# Side-chain swaps in an antibody Fv against a Sphingopyxis DUF4180 protein

The target is a DUF4180 domain-containing protein from Sphingopyxis. The site is largely helical, mixing acidic side chains with a tryptophan and a tyrosine, and is flanked by a loop carrying a glycine and a proline.

Target sequence: MTPSHSYHLMDTDGPILAREGDTNDFLSAAWENSATWLAVPRERLAADFFHLPTGLLGAVAQKFQNYNVGLAILGDIEGEKAASKAFRDFVYETNQRRALWFVANETAFREKLDAQN

Starting Fv: VH: EVQLQESGPSLVKPSQTLSLTCSVTGDSVTSKLRSWIRKFPGNKLEYMGYIDKNGSTGYHPSLKSRISITRDTSKNQYYLQLNSVTTEDTATYYCASRVGDVWGAGTTVTVSS VL: DIVLTQSPATLSVTPGDSVSLSCRASQSVSHNFHWYQQKSHESPRLLIKYVSYLESGIPSRFSGSGSGTDFTLSINSVETEDFGMYFCQQRDLFKVTFGGGTKLEIK

Folding the sequences together gives this model.
């Protein structure tokens, strides 16, 4: 019997998620650690991920949803939020749901995960 | 420090079931995906399969009809059963954390009449 | 199924030489590609993860590179402790395969 949720925190150093095809490597990390959530430091994500018109974020989020793995992006995104109202609104809305979160750090992530259980 | 140690018979007859135990110390058997990997004479490695923290398993397609991986959390152990062995199953068997991040010492099993 | 072909099968060198070991995949694989070392009478150990990231405690003389179908493990100035078997591994979500190995031996 596991806790309500388990998660795996990705190392800050490692291959960058730059294209939709890179998503499988991240899902594999969740699988290897038997995690229902994957916490990904923003340093592991290409700049295009945060630029909504590229479609990269949407494609990644959809694949995580298809495998029933929650995705948390850890780090400071204030610059990206300031540069795009669409992105800022998206972050606000997705953080109200239970599949994809943008949080400042692991501590904030754990608190948010615990509150949802 | 995490340690994995295989135990079981070194000799098994054809058509019998090979049964091996992996004892885990320094970590809970459920904390990570646990694997079995074997090395044939001639140094070929084969990933046999895994058991995850929830008890779900996945197996190499060529072994699927005759392999079983199980565990006992109270003993902090997990197990390999391989049915209907042939001489082609002669190998060194390793248990491993995740998909090869930490390996046990290995145990050599010979299948011979 | 993905086949990983390592070459050469055996590489005979003198300590101090620099060497490269090849692993070629039958089809394009992701960066979820790793290298293992197995010395005589020891278990394999993870050497390089994700193509080029050294596992903790691995000397900097080891490096990895490549993408797609072609991957290389390099050892700059081989030391006597480096002799043994080297295996590549790919992970494709739920499938794991290993290469056939390269034996690094003293000349």
């Amino acid at each position: 019997m596991t806790p309500s949720h388990s998660y795996h925190l990705m190392d800050t150093d490692g291959p960058i998620l730059a294209r939709e095809g890179d998503t499988n490597d991240f899902l594999s990390a969740a699988w290897e650690n038997s995690a229902t959530w994957l916490a990904v430091p923003r340093e592991r994500l290409a700049a295009d991920f945060f630029h909504l018109p590229t479609g990269l974020l949407g494609a990644v989020a959809q694949k995580f949803q298809n495998y029933n793995v929650g995705l948390a992006i850890l780090g400071d995104i204030e610059g990206e939020k300031a540069a795009s109202k669409a992105f800022r609104d998206f972050v606000y809305e997705t953080n109200q749901r239970r599949a994809l979160w943008f949080v400042a750090n692991e501590t904030a992530f754990r608190e948010k995960l615990d509150a949802q259980n | 420090e995490v340690q994995l140690q295989e135990s079981g018979p070194s000799l098994v007859k054809p058509s019998q079931t090979l049964s091996l135990t992996c004892s885990v110390t320094g970590d809970s058997v459920t904390s990570k995906l646990r694997s079995w990997i074997r090395k044939f004479p001639g140094n070929k490695l084969e990933y046999m399969g895994y058991i995850d923290k929830n008890g779900s398993t996945g197996y190499h397609p060529s072994l699927k009809s005759r392999i079983s991986i199980t565990r006992d959390t109270s003993k902090n152990q997990y197990y390999l059963q391989l049915n209907s062995v042939t001489t082609e199953d002669t190998a060194t068997y390793y248990c491993a954390s995740r998909v090869g991040d930490v390996w046990g010492a290995g145990t050599t099993v010979t299948v011979s009449s | 199924d993905i086949v990983l072909t390592q070459s050469p099968a055996t590489l005979s060198v003198t300590p101090g030489d620099s060497v490269s070991l090849s692993c070629r995949a039958s089809q394009s694989v992701s960066h979820n590609f790793h290298w293992y070392q197995q010395k005589s009478h020891e278990s394999p150990r993870l050497l390089i993860k994700y193509v080029s990231y050294l596992e903790s405690g691995i000397p900097s003389r080891f490096s990895g590179s490549g993408s797609g179908t072609d991957f290389t493990l390099s050892i700059n100035s081989v030391e006597t402790e480096d002799f043994g078997m080297y295996f590549c591994q790919q992970r494709d979500l739920f499938k794991v395969t290993f290469g056939g190995g390269t034996k690094l031996e003293i000349k």

Binder residues carry H: for the heavy chain or L: for the light, and target residues have no prefix. Numbering is sequential along each chain and follows no antibody scheme. Every structure and binding effect here is a computed prediction, with nothing measured.

In the starting model, the light chain covers the D13–G14–P15 loop, D25, L27, S28 and Y67. Both chains meet at W31 and E32, and the heavy chain continues to N33 and S34. Each mutant is made from the best design so far, the baseline, and compared with it.

## 1. L:F94G

L:F94, in CDR-L3, rests its ring against W31, and glycine removes the side chain altogether. The swap weakens predicted affinity for the target.

L:G94 only grazes W31. The backbone hydrogen bond from H:L33 to E32, the L:K49 salt bridge to D11 and the L:L93 packing against S28 also go, suggesting that in this background the change loosens the wider interface.

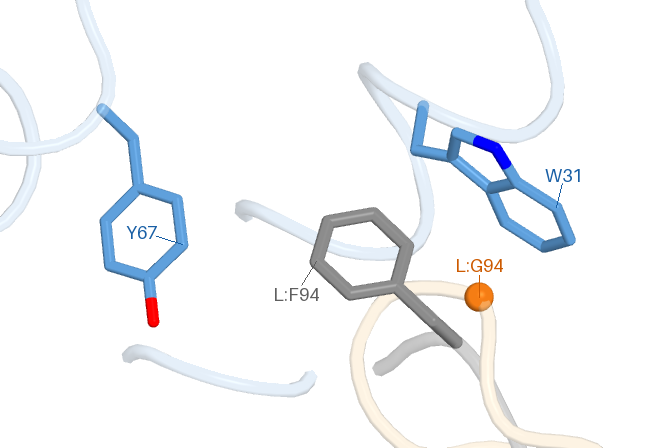
L:F94G beside W31 and Y67, with the old side chain in gray, the new residue in orange and target residues in blue. The close-ups each come from a single predicted structure, whose polar contacts are dashed; the text follows the consensus of the predictions, so the two can differ.

## 2. L:F94L

Here the same ring on W31 gives way to leucine, still hydrophobic but smaller. The binder bearing L:F94L is predicted to underperform the baseline.

Leucine still lies against W31. A branched side chain may match the flat indole less well than a ring does, but the contacts alone don't explain the loss.

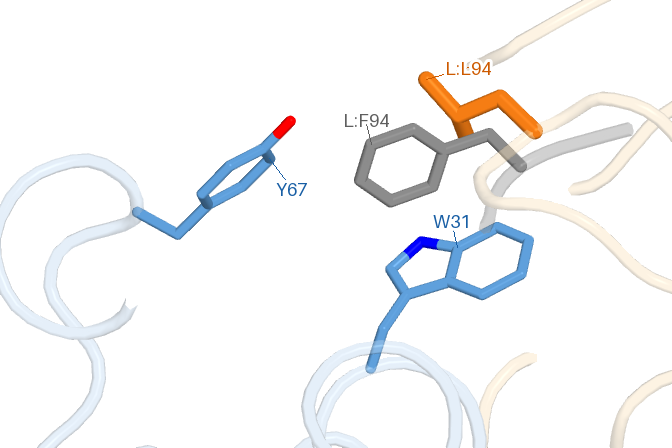
L:F94L with target residues W31 and Y67.

## 3. L:Y53E

L:Y53, in CDR-L2, lies across D13, G14 and P15 and hydrogen-bonds to the G14 backbone. If you put glutamate here, predicted binding goes down sharply.

The mutant cannot be placed reliably on the target, so there are no new contacts to read. Aromatic rings sit well against proline and exposed backbone, and glutamate probably gives up that fit while bringing a negative charge near D13.

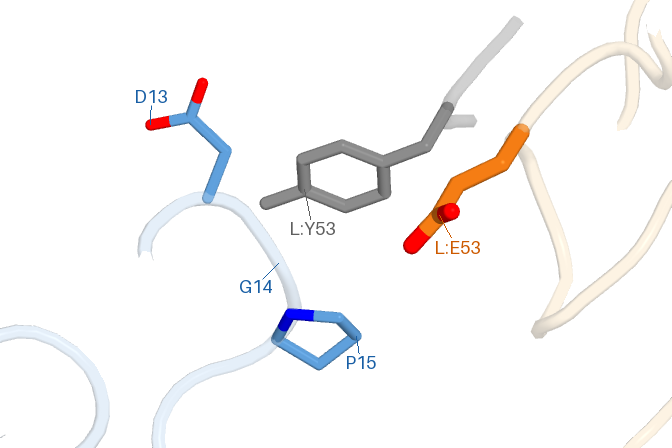
L:Y53E with target residues D13, G14 and P15.

## 4. H:R98K

H:R98, in CDR-H3, leans on E32 and hydrogen-bonds to N33. Swapping it for lysine improves predicted affinity, and this mutant becomes the baseline.

Lysine keeps the positive charge and both contacts, and H:K32 now reaches N33 too. The slimmer side chain may let CDR-H1 settle closer to the end of the helix.

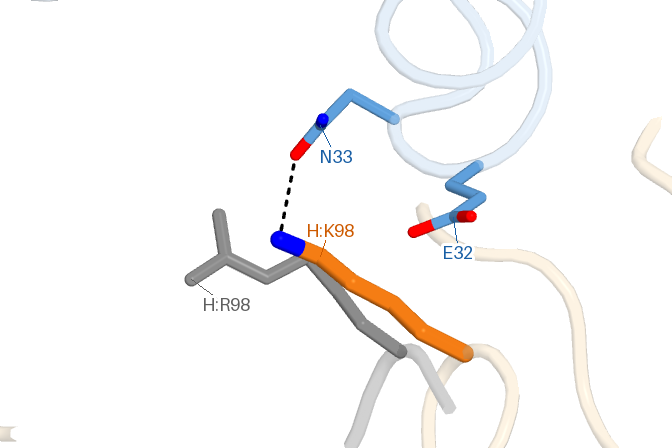
H:R98K with target residues E32 and N33.

## 5. L:D92I

L:D92, in CDR-L3, has no consistent target contact in this baseline. The binder bearing isoleucine there is predicted to bind less well.

L:I92 meets N24, and new contacts join H:K53 to S34, H:V99 to E32 and L:S30 to D22. However, H:K32 leaves N33, and E32 loses its packing with H:K98 and its backbone bond with H:L33. A greasy side chain beside polar N24 may be poor compensation for that rearrangement.

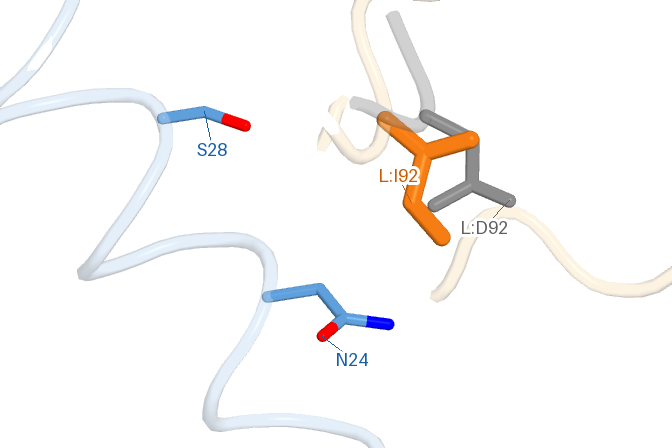
L:D92I with target residues N24 and S28.

## 6. L:N32R

L:N32, in CDR-L1, now only brushes D25, S28 and E32. If you make it arginine, modelled binding goes down.

L:R32 presses against D25 and S28 and forms a salt bridge with D25. Confining and desolvating a long, charged side chain plausibly costs more than the bridge returns.

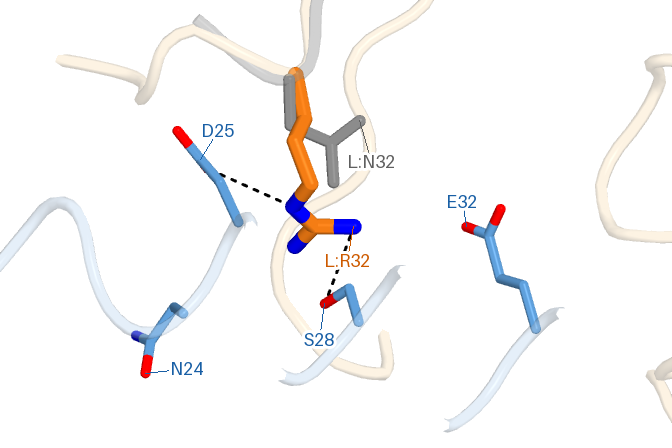
L:N32R with target residues N24, D25, S28 and E32.

## 7. L:F94N

This swap replaces the L:F94 ring, still against W31, with a small polar amide. It weakens computed affinity.

Asparagine keeps the contact with W31 but gains no hydrogen bond to the target. It may be shedding water without finding a polar partner in return.

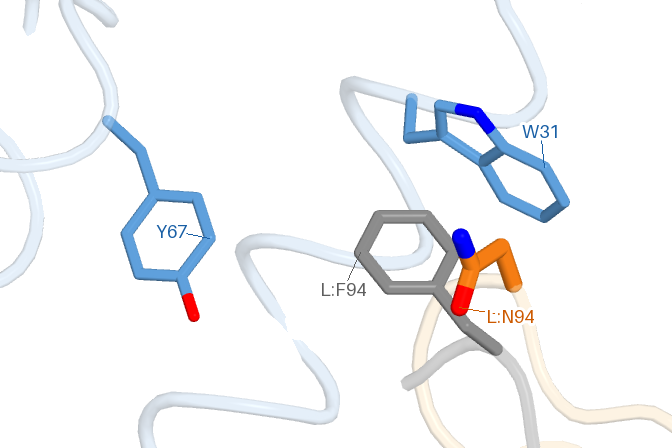
L:F94N with target residues W31 and Y67.

## 8. H:D52S

In this baseline H:D52, in CDR-H2, sits against W31 and hydrogen-bonds to it. The binder bearing serine there falls far below the baseline in predicted binding.

Serine loses W31 and just skims S34. H:K53, H:V99 and L:R91 gain contacts, but H:K32 leaves N33, and E32 loses the H:L33 backbone bond and H:K98 packing. A short, neutral hydroxyl apparently cannot stand in for the carboxylate.

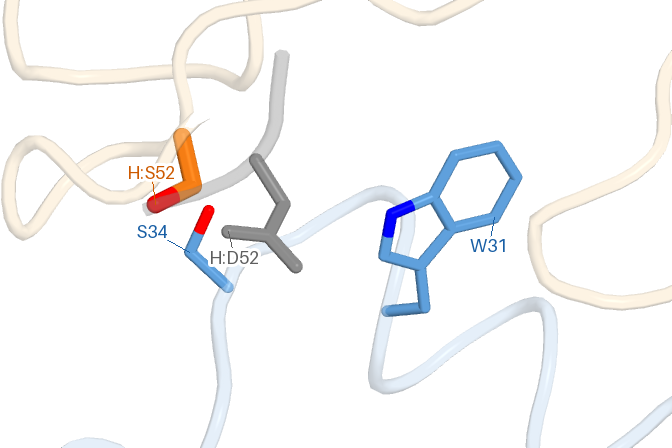
H:D52S with target residues W31 and S34.

## 9. L:Y53H

L:Y53 covers D13, G14 and P15 and bonds to the G14 backbone. If you substitute the smaller ring of histidine, predicted binding drops steeply.

L:H53 has no lasting hold on the target. The heavy chain also rearranges, gaining contacts at W31 and S34 while losing others at E32 and N33. Taken with the glutamate mutant, this suggests that the loop needs the reach and broad face of tyrosine.

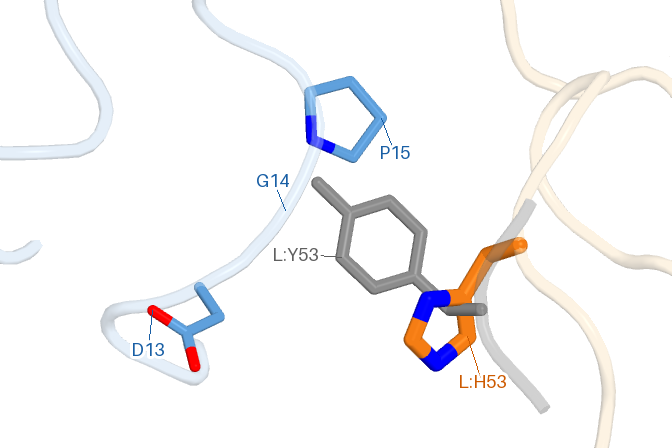
L:Y53H with target residues D13, G14 and P15.

## 10. L:F94G

The L:F94 ring on W31 is again swapped for glycine, this time alongside H:R98K. Predicted affinity improves, and the baseline now carries both swaps.

Glycine again makes only glancing contact with W31, but the losses elsewhere seen in mutant 1 do not recur. The backgrounds differ only at H:98, so the effect appears to depend on that residue. Backbone freedom in CDR-L3 may help, though the contacts don't explain the gain.

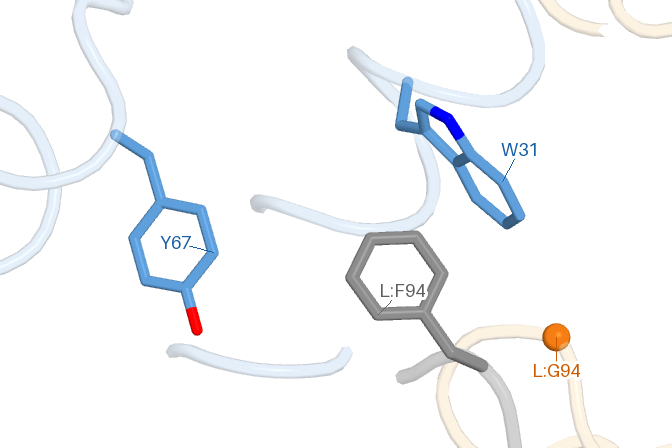
L:F94G with target residues W31 and Y67.

## 11. H:D52N

H:D52 touches and hydrogen-bonds to W31, and asparagine keeps its shape without its charge. The binder bearing H:D52N is predicted to underperform the baseline by a wide margin.

The pose shifts, with H:N52 bonding to the W31 backbone and to S34, which it also rests against. H:Y50, H:K53 and H:N54 gain contacts, while H:T30 and H:S31 lose backbone bonds to S34 and H:K32 leaves N33. Both neutral replacements fare badly, so the carboxylate itself probably matters.

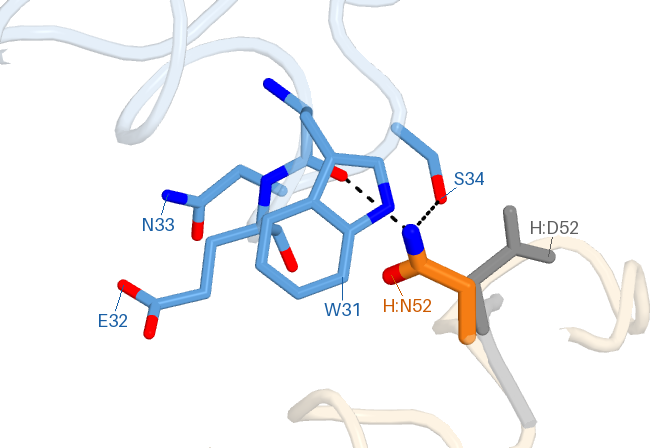
H:D52N with target residues W31, E32, N33 and S34, the old binder laid onto the new pose.

## 12. L:F33L

L:F33, in CDR-L1, makes no regular contact with the target. If you change it to leucine, predicted binding goes up, and the swap joins the baseline.

Leucine stays off the target too, but the pose shifts. H:Y50 gains a hydrogen bond to W31, H:K53 a backbone bond to S34, and H:V99 a contact with W31. Meanwhile H:T30 and H:S31 release S34, and H:K32 releases N33. The effect is presumably indirect, perhaps through repacking inside the Fv.

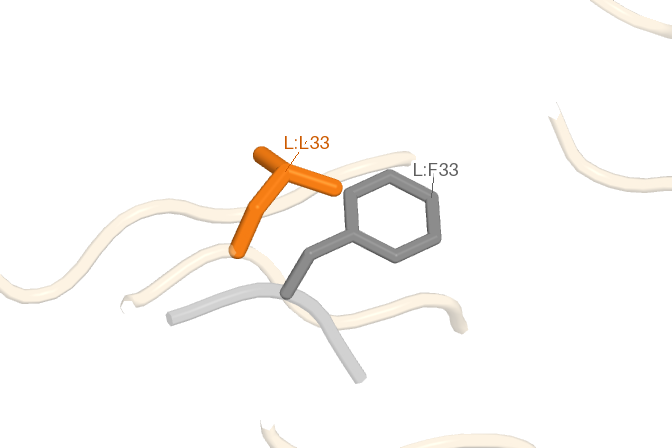
L:F33L, with no target residue close enough to be drawn.

## 13. H:L33H

H:L33, in CDR-H1, lies against W31. Swapping it for histidine leaves predicted affinity about as it is, so the baseline keeps leucine.

Histidine touches W31 and E32 and hydrogen-bonds to S34 and the E32 backbone, while L:D92 comes close to the like-charged D25. That repulsion, or the cost of burying a polar ring, may cancel the new bonds.

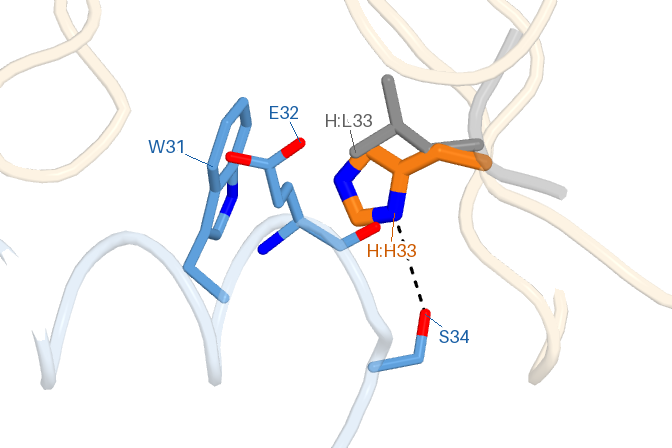
H:L33H with target residues W31, E32 and S34.

## 14. L:N32K

In the current pose, L:N32 hydrogen-bonds to S28. The binder bearing lysine there trails the baseline in computed binding.

L:K32 trades that bond for a salt bridge with D25, and the pose shifts, reversing the heavy-chain contact changes described for L:F33L. Arginine and lysine both reach D25 and both lose ground, so this position seems to prefer a compact, neutral side chain.

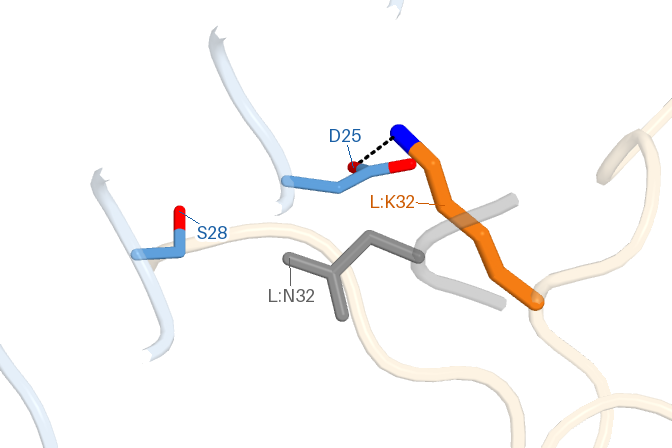
L:N32K with target residues D25 and S28.

## 15. L:S30N

L:S30, in CDR-L1, hydrogen-bonds to D22 and D25. If you make it asparagine, predicted binding essentially stays put, and serine is retained.

L:N30 bonds to the G21 backbone and rests against D22, while L:D92 again approaches D25. This looks like an even exchange of polar contacts.

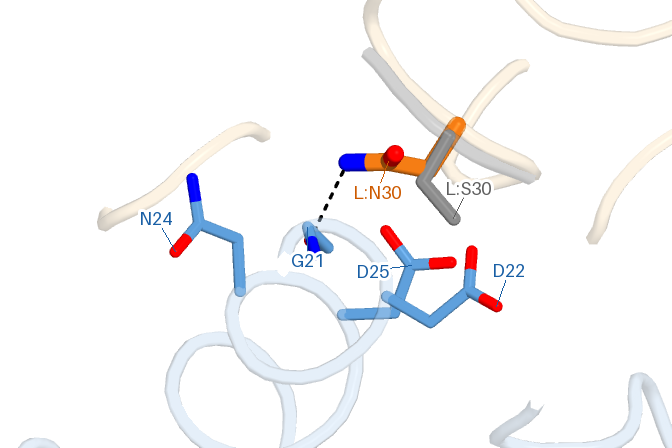
L:S30N with target residues G21, D22, N24 and D25.

## 16. L:G94P

L:G94 scarcely reaches W31, and this swap takes it from the most flexible residue to the most constrained. Proline greatly weakens predicted affinity.

No dependable pose emerges. Proline restricts the backbone and removes its amide hydrogen, which may distort CDR-L3 and disturb the neighbouring L:L93.

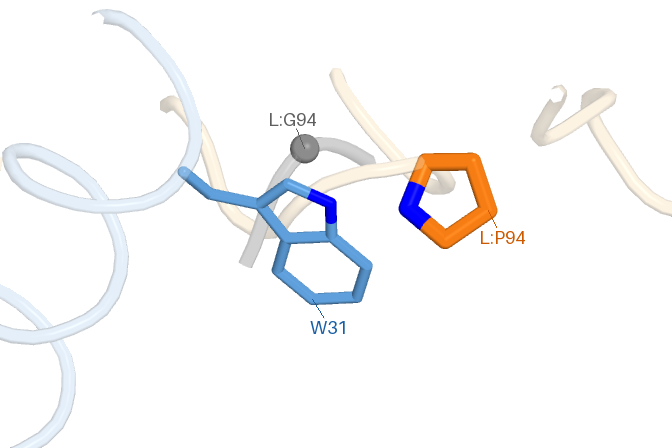
L:G94P with target residue W31.

## 17. H:Y50R

H:Y50, in CDR-H2, both leans on W31 and hydrogen-bonds to it. The binder bearing arginine there is predicted to perform much like the baseline, which keeps tyrosine.

H:R50 stays against W31 without the hydrogen bond, and H:V99 loses touch with E32. A guanidinium group can interact favorably with an indole, which might offset those losses.

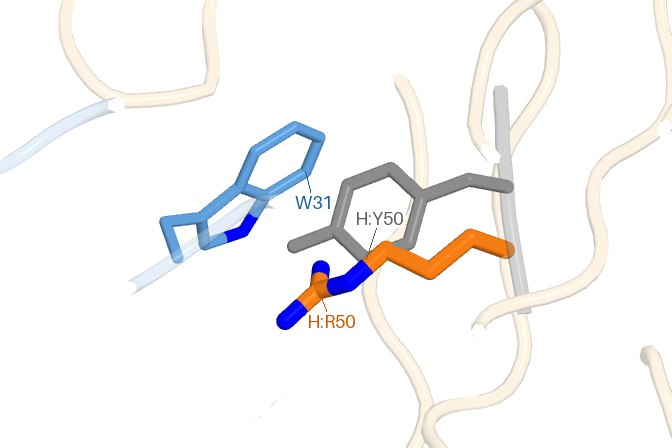
H:Y50R with target residue W31.

## 18. L:H31V

L:H31, in CDR-L1, sits against P15 while its backbone hydrogen-bonds to D25. If you swap in valine, predicted binding falls a long way.

The mutant's placement is too uncertain to assign contacts. Histidine links the target's loop and helix, and a short, beta-branched valine may miss P15 or disturb the backbone facing D25.

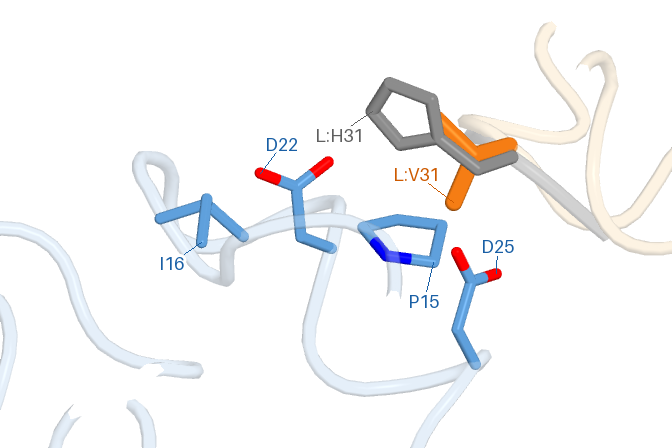
L:H31V laid onto the earlier design's pose, with target residues P15, I16, D22 and D25.

## The resulting design

The best design is mutant 12, carrying H:R98K, L:F94G and L:F33L. It is predicted to bind far better than the starting Fv, and its interface is modelled with confidence.

Final Fv: VH: EVQLQESGPSLVKPSQTLSLTCSVTGDSVTSKLRSWIRKFPGNKLEYMGYIDKNGSTGYHPSLKSRISITRDTSKNQYYLQLNSVTTEDTATYYCASKVGDVWGAGTTVTVSS VL: DIVLTQSPATLSVTPGDSVSLSCRASQSVSHNLHWYQQKSHESPRLLIKYVSYLESGIPSRFSGSGSGTDFTLSINSVETEDFGMYFCQQRDLGKVTFGGGTKLEIK

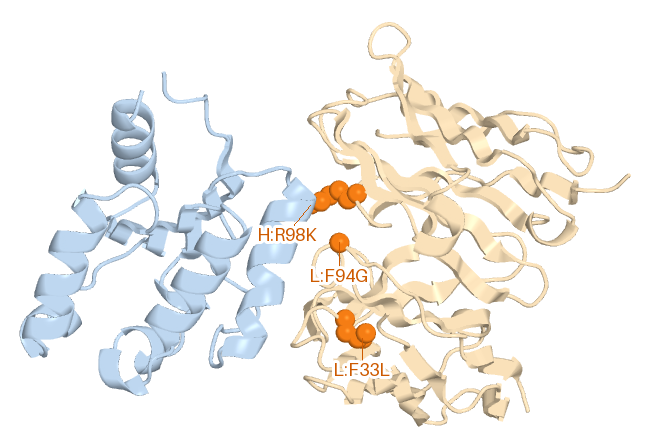
The whole final complex, with the target in pale blue, the binder in pale orange and side chains that differ from the start as orange spheres.

## What this target wants from a binder

At the D13–G14–P15 loop, the predictions favor rings. L:Y53 spans the loop, L:Y50 and L:H31 join it at P15, and every replacement tried at L:Y53 or L:H31 is very costly. Along the helix they favor compact polar residues, with L:S30 at D22 and D25, L:N32 at S28 and L:D92 at N24. L:L93 supplies hydrophobic contact with L27 and Y67, and L:R91 pairs its positive charge with E32.

W31 is surrounded by H:L33, H:Y50 and H:V99, with H:K53 holding N33 and S34 alongside. There is latitude here, since histidine at H:33 and arginine at H:50 each keep the W31 contact at no clear cost. The predictions also favor aspartate at H:52, lysine at H:98 and leucine at L:33, although none is a steady contact in the final model. Glycine at L:94 is favored only once H:K98 is present.

The swaps to avoid are long cations at L:32, serine or asparagine at H:52, isoleucine at L:92, and leucine, asparagine or especially proline at L:94. On this acidic surface an extra salt bridge or hydrogen bond is no guarantee of better predicted binding, so judge each swap by how the whole Fv sits across the loop and helix.